The target is a DUF2442 domain-containing protein from Acidimicrobiales.

Target sequence: MDASRPPQAVEVQARQPFKLWIRFDDGVSGIVDLAEWSTRGVFTAWSDVSFFRTAHVRPYGAIAWGQDDALELDPTSMYMDLTGKSFEDLHPKPWPDLVS

Starting nanobody (VHH), numbered sequentially along the chain: QVQLVESGGGSVQAGGSLRLSCAASGNTSTIKMLGWFRQAPGKEREGVAALLVAIGLSYYADSVKGRFTVSLDNAKNTVYLQMNSLKPEDTALYYCAALLSDDYDDVLDESEYDYWGQGTQVTVSA

A model of the two together, with the target as the first chain:
Amino acid sequence: MDASRPPQAVEVQARQPFKLWIRFDDGVSGIVDLAEWSTRGVFTAWSDVSFFRTAHVRPYGAIAWGQDDALELDPTSMYMDLTGKSFEDLHPKPWPDLVS
Amino acid sequence: QVQLVESGGGSVQAGGSLRLSCAASGNTSTIKMLGWFRQAPGKEREGVAALLVAIGLSYYADSVKGRFTVSLDNAKNTVYLQMNSLKPEDTALYYCAALLSDDYDDVLDESEYDYWGQGTQVTVSA
């Protein structure tokens, strides 16, 4: 049932300063440092520690902050970087193109 | 200098899926951000998604969250936009863009981006 689906984030922990620990449903985990982006645009919201600590996982594996999920980031490319897997490894075609 | 070429556009019915590709060439190691933008007829071009290349996290406009996914294949210097659950409102010319500067403010603001592709058309019928 779940063998052909891409791994999804299932746990996130906010860690000071400006770090996230993220675990995927296949057991892969990693830490990302967000400090470089924390002074820019919508990401300035992270400077509020109470807001940053609201980091949580959405049903489709995105990382969100705030009560209404006001800020949301998707870690799919982070997973590819951590594992070396390609897009095709995560989204294999079920069959070849039809012969016309 | 960076060149971007989009492909994968087409026509689909509402609820369908499309995958767009953007092949990057030139000084691609200098890219800090890769973005997808779109322009519907009679409207301003708007940001759809942006990938923070160094850390692999993607930001989405509210209108596409949960439906669109950006990913980067570094080996092929190609960024993808997987578009699912397409709506007629998603009909637009879609552009890939690259930002090379360390000094940016809004990842979905087109004025931040340095290099642009020519666009690929996506049409979603009701």
């Amino acid at each position: 049932m779940d063998a052909s689906r891409p791994p999804q984030a299932v746990e996130v922990q906010a860690r000071q300063p400006f770090k996230l620990w993220i675990r995927f449903d296949d057991g892969v985990s990693g830490i990302v440092d967000l400090a470089e982006w924390s002074t820019r645009g919508v990401f300035t919201a992270w400077s509020d520690v109470s807001f940053f600590r609201t980091a949580h996982v959405r049903p489709y594996g995105a990382i969100a902050w705030g009560q209404d999920d006001a800020l949301e980031l998707d870690p799919t490319s982070m997973y590819m970087d951590l594992t070396g897997k390609s897009f095709e490894d995560l989204h294999p075609k079920p069959w070849p193109d039809l012969v016309s | 200098q960076v060149q971007l070429v989009e492909s994968g556009g087409g026509s689909v019915q509402a609820g369908g899926s499309l995958r767009l590709s953007c092949a990057a060439s030139g000084n691609t190691s200098t890219i800090k951000m890769l973005g997808w933008f779109r322009q519907a007829p009679g409207k301003e071009r708007e940001g759809v998604a942006a990938l923070l290349v160094a850390i692999g996290l993607s930001y989405y406009a509210d209108s596409v969250k949960g439906r669109f996914t950006v990913s980067l294949d570094n080996a092929k210097n190609t960024v993808y936009l997987q578009m699912n659950s397409l709506k007629p409102e998603d009909t637009a010319l879609y552009y890939c863009a690259a930002l090379l500067s360390d000094d940016y403010d809004d990842v979905l603001d087109e004025s931040e981006y340095d290099y642009w592709g020519q666009g690929t058309q996506v049409t979603v019928s009701a």

Nothing here is tested at the bench: all structures and effects on binding are model predictions.

## L52E and S58L

The first mutant combines L52E and S58L in CDR2, for a large predicted loss of binding. In the parent sequence, L52 rests against target W37 and F43, and S58 makes a backbone hydrogen bond with target D74. The mutant has no reliably modelled pose. A charge beside aromatic rings or extra bulk at 58 could each be responsible.

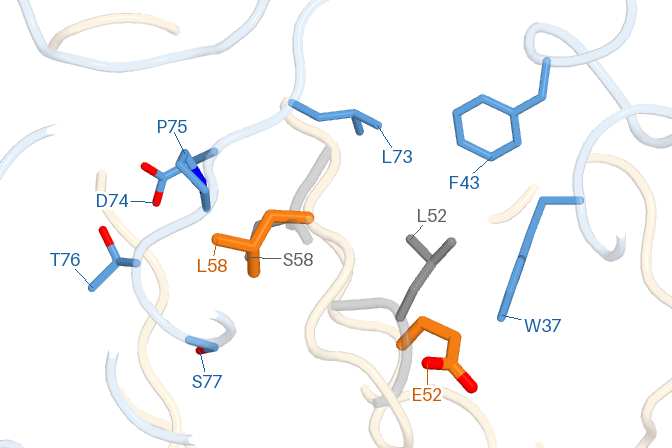
L52E and S58L, overlaid on the parent pose near target W37, F43 and D74, with old side chains gray, new ones orange and target residues blue. Throughout, dashed lines are the polar contacts of just the one model drawn; the text follows the consensus of the predictions, so the two can differ.

## L57S

L57S in CDR2 is predicted to weaken binding sharply. The leucine lies against target L73, P75 and M78, and with serine the model cannot place the binder with confidence. A small polar side chain probably leaves this hydrophobic patch uncovered.

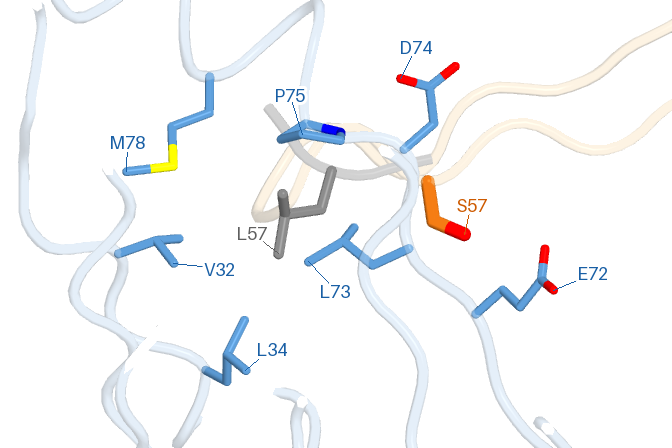
L57S with target L73, P75 and M78.

## I55Y

With I55Y, also in CDR2, the result is a predicted loss. Isoleucine packs against target V32 and W37, whereas the tyrosine mutant yields no dependable pose. The space between those residues may be too tight for a ring.

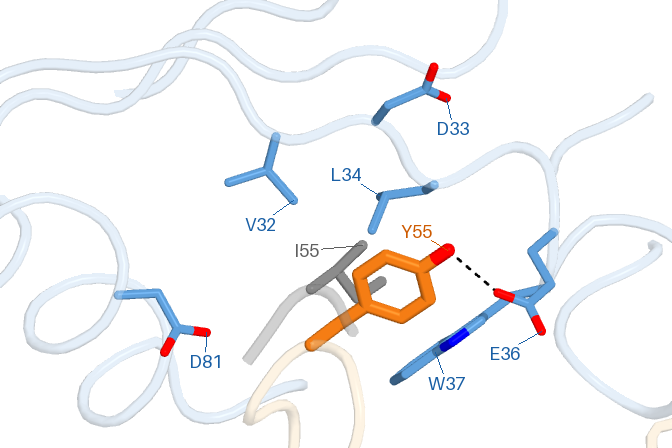
I55Y with target V32 and W37.

## Y59A and Y104R

Pairing Y59A in CDR2 with Y104R in CDR3 leaves predicted binding about the same, and the parent sequence stays. Y59 covers target V42, L71 and L73, while alanine only grazes E72 and L73. Y104 lies against target W37 and R40, while arginine finds no lasting partner.

The pose shifts, and binder I55 loses target W37. New contacts may compensate: binder K32 and K65 form salt bridges with target E36 and E72, respectively, and binder T69 meets target T76.

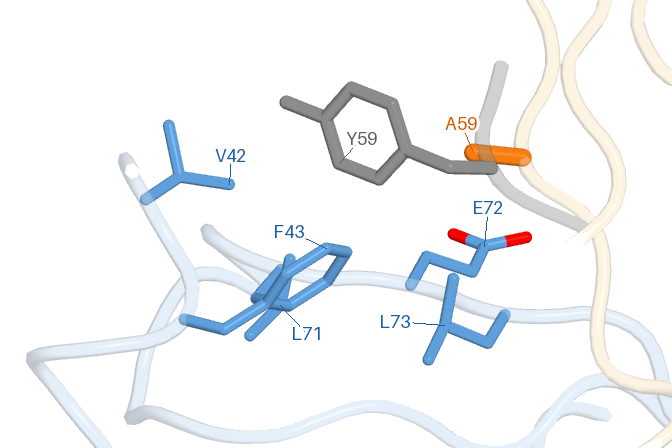
Y59A with target V42, L71, E72 and L73.

## L51Y and I55F

A large predicted loss follows from L51Y and I55F together in CDR2. L51 only brushes target S77, I55 sits against target V32 and W37, and the mutant has no convincing pose. Crowding at 55 would fit the I55Y result, but the added ring at 51 may also matter.

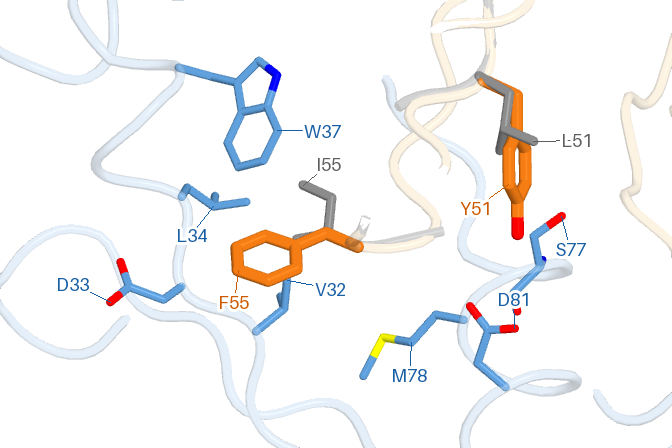
L51Y and I55F, overlaid on the parent pose near target V32, W37 and S77.

## D105T

D105T in CDR3 makes no appreciable difference to predicted binding and is not kept. The aspartate's backbone hydrogen bond with target G41 gives way to faint contact with G41 and V42. Neither that bond nor the negative charge seems essential.

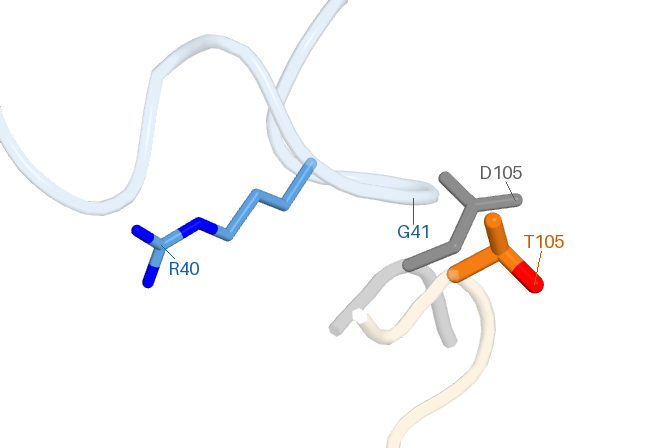
D105T with target R40 and G41.

## D102E and Y104N

The CDR3 substitutions D102E and Y104N give a predicted gain, and both enter the parent sequence. E102 behaves like the aspartate, keeping a backbone hydrogen bond to target R40 and remaining near the like charge of target E36. N104 gives up the tyrosine's packing on target W37 and only skims R40.

Elsewhere, binder K32 forms a salt bridge with target E36, and binder T69 and V107 pack against target T76 and F43, respectively. Removing the ring may let the binder settle differently, though neither substitution is tested alone.

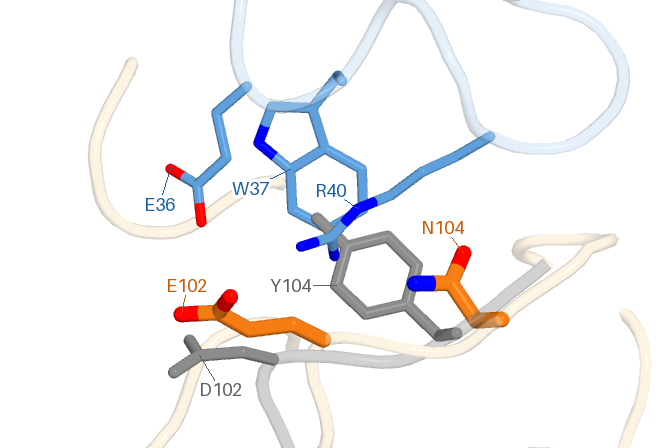
D102E and Y104N with target E36, W37 and R40.

## S58H

On its own, S58H is predicted to weaken binding greatly. Serine holds CDR2 to the target strand through its backbone bond with D74, and histidine leaves no trustworthy pose. Such a close approach of two backbones probably allows little room for a side chain.

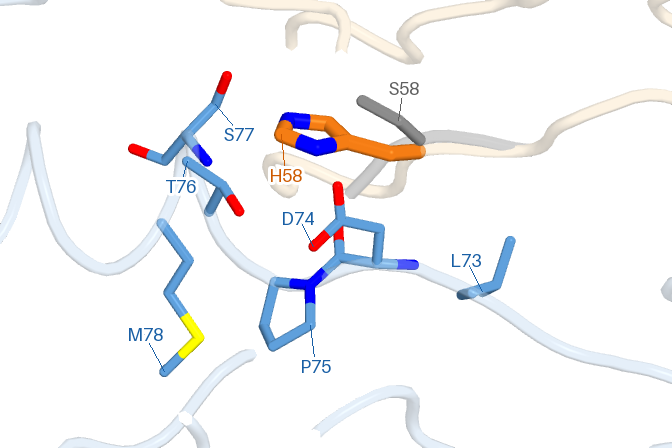
S58H, overlaid on the parent pose near target D74, P75 and S77.

## S58Y and N104E

The mutant carrying S58Y and N104E shows a large predicted loss. S58 bonds to the backbone of target D74 and N104 hardly reaches target R40, but the mutant cannot be docked reliably. Bulk at 58 is the likelier cause, given S58H, although a contribution from the glutamate cannot be excluded.

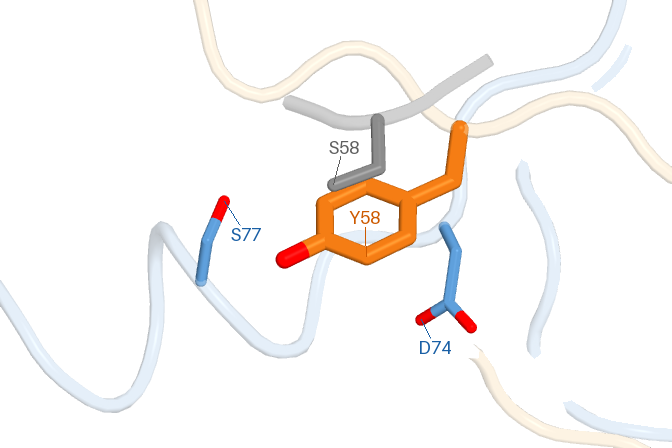
S58Y with target D74 and S77.

## G56Q and S58A

Together, G56Q and S58A in CDR2 are predicted to strengthen binding, and both are carried forward. Glycine offers only a backbone hydrogen bond with target M78. Glutamine keeps it, adds a hydrogen bond to target S77, and packs along S77, M78 and D81 on the target helix.

A58 preserves the backbone bond with target D74, so the serine hydroxyl appears dispensable. Framework residue S71 also gains contact with target S77. The glutamine's added contacts are a plausible source of the gain, but the pairing leaves this unproven.

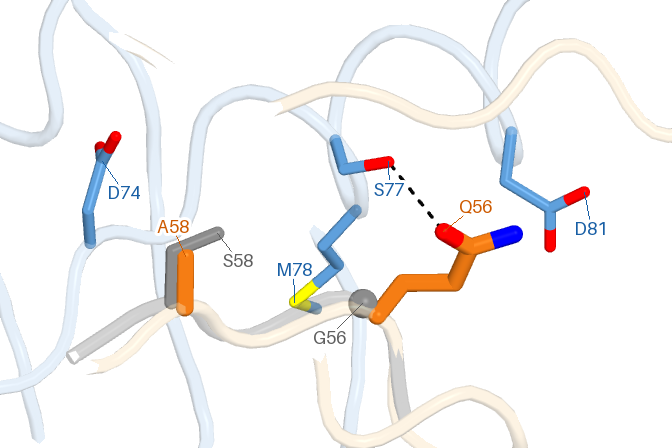
G56Q and S58A with target D74, S77, M78 and D81.

## L52A and D105L

Combining L52A and D105L brings a large predicted loss. Alanine at 52 still touches target W37 but no longer reaches F43, and binder L57 loses target M78. L105 makes a backbone bond with target G41, which the aspartate in this parent barely contacts, and binder I55 picks up target L34. The thinner hydrophobic packing may outweigh these additions, though leucine at 105 could carry its own cost.

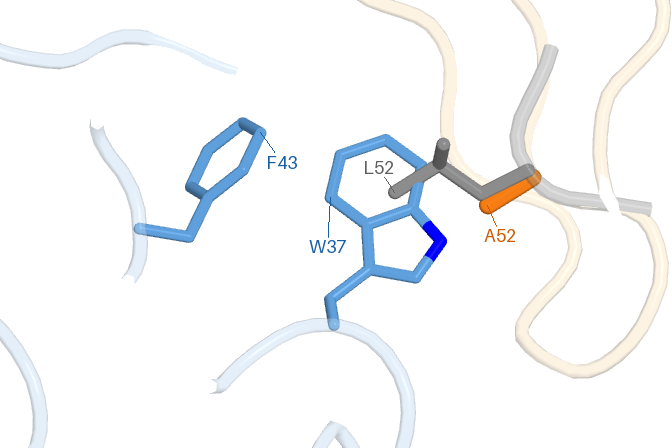
L52A with target W37 and F43.

## L52F and E102L

Predicted binding is essentially unchanged by L52F with E102L, so neither is retained. Phenylalanine contacts target W37 and F43 just as leucine does, suggesting that 52 has room for a larger hydrophobic group. L102 removes the like charge near target E36, packs against E36, W37 and R40, and keeps the backbone bond to R40. The contacts do not explain why this brings no benefit.

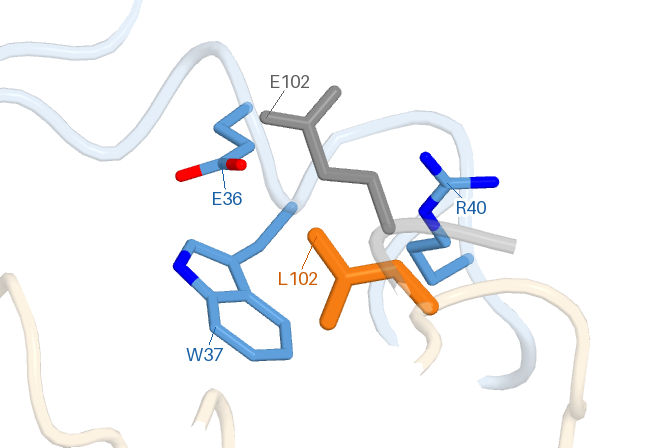
E102L with target E36, W37 and R40.

## I55F and L57A

I55F with L57A is predicted to weaken binding severely. In the parent sequence, I55 meets target V32 and W37, and L57 spans target V32, L73, P75 and M78. No credible pose remains. Both substitutions echo earlier losses, a ring at 55 and a shortened side chain at 57, so either could be responsible.

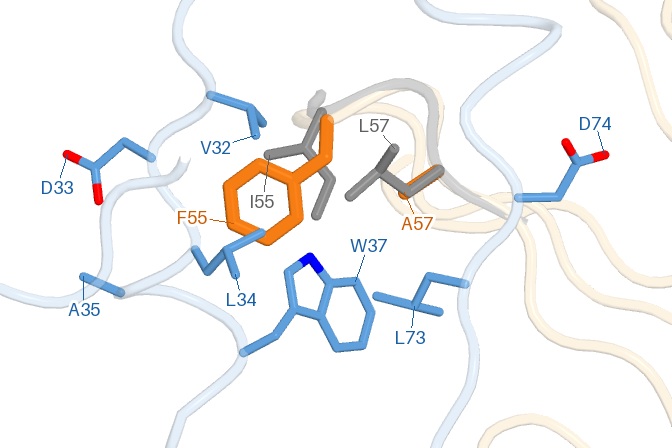
I55F and L57A, overlaid on the parent pose near target V32, W37 and L73.

## L57S and Y59E

For L57S plus Y59E, the outcome is a large predicted loss. L57 covers the hydrophobic patch around target M78, and Y59 lies on target L71 and L73. The model finds no secure placement once serine and glutamate replace them. L57S alone had a similar effect earlier, so this mutant says little about a charge at 59.

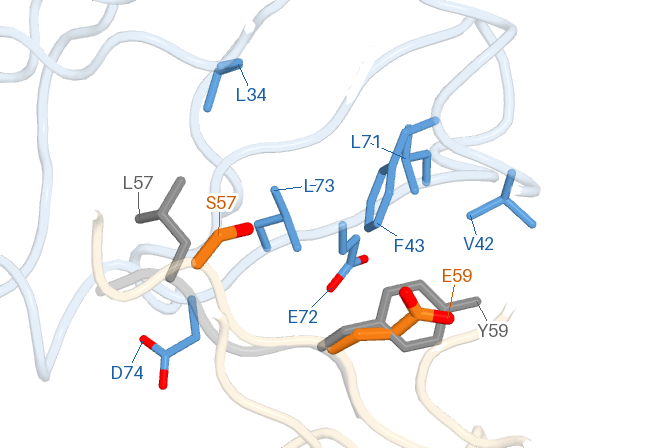
L57S and Y59E, overlaid on the parent pose near target L71, E72 and L73.

## D105S

D105S yields a predicted gain and joins the parent sequence. Aspartate makes only slight contact with target G41, and serine only slight contact with G41 and V42, so the contacts do not account for the gain. Losing the charge is not a sufficient explanation either, since D105T made no difference in an earlier parent.

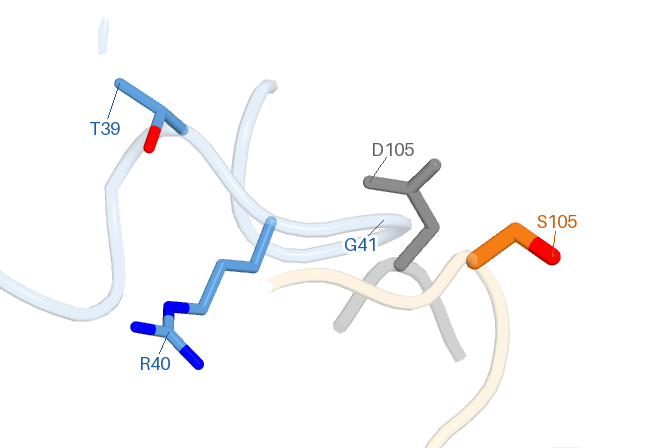
D105S with target T39, R40 and G41.

## I55T and D103H

I55T in CDR2 and D103H in CDR3 are predicted to strengthen binding, and both are kept. Threonine retains the isoleucine's contacts with target V32 and W37 and adds L34. It is branched like isoleucine but smaller, which may suit a site where rings fare poorly. Residue 103 stays at the fringe of target R40 as either aspartate or histidine. The two contributions cannot be separated.

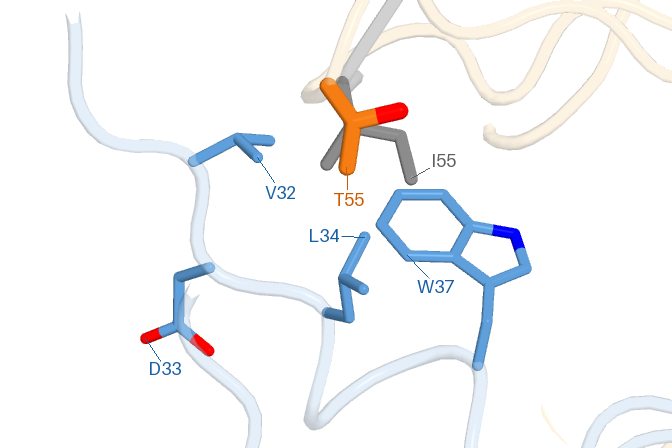
I55T with target V32, L34 and W37.

## What the predictions favor

The best design carries I55T, G56Q, S58A, D102E, D103H, Y104N and D105S. It has a confidently modelled interface and a large predicted gain over the starting nanobody.

Final sequence: QVQLVESGGGSVQAGGSLRLSCAASGNTSTIKMLGWFRQAPGKEREGVAALLVATQLAYYADSVKGRFTVSLDNAKNTVYLQMNSLKPEDTALYYCAALLSEHNSDVLDESEYDYWGQGTQVTVSA

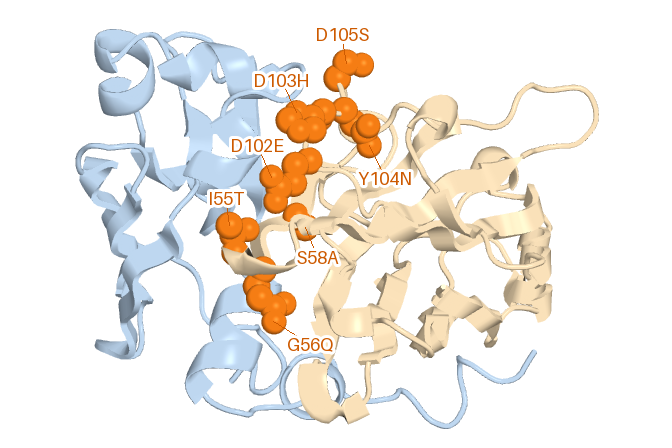
The final complex, with the target pale blue, the binder pale orange and side chains that differ from the start as orange spheres.

CDR2 carries the interface. The predictions favor leucine at binder position 57, covering target V32, L73, P75 and M78, and a sizeable hydrophobic residue at 52, against target W37 and F43. Position 55 suits a compact branched side chain, and 56 accommodates glutamine, which hydrogen-bonds to target S77 and D81 in the final model. Position 58 is best kept to serine or alanine, with its backbone paired to target D74.

Around this core, binder Y60 also bonds to target D74, and binder R19, K32 and K65 form salt bridges with target E88, E36 and E72, respectively. Binder Y59 adds hydrophobic packing but appears replaceable, at least alongside Y104R. CDR3 is more tolerant, with serine favored at 105 and no need for a ring at 104.

The predictions argue against bulk at 58, aromatic rings at 55 and small side chains at 57. Shrinking or charging position 52 also looks risky, though that evidence comes only from double mutants.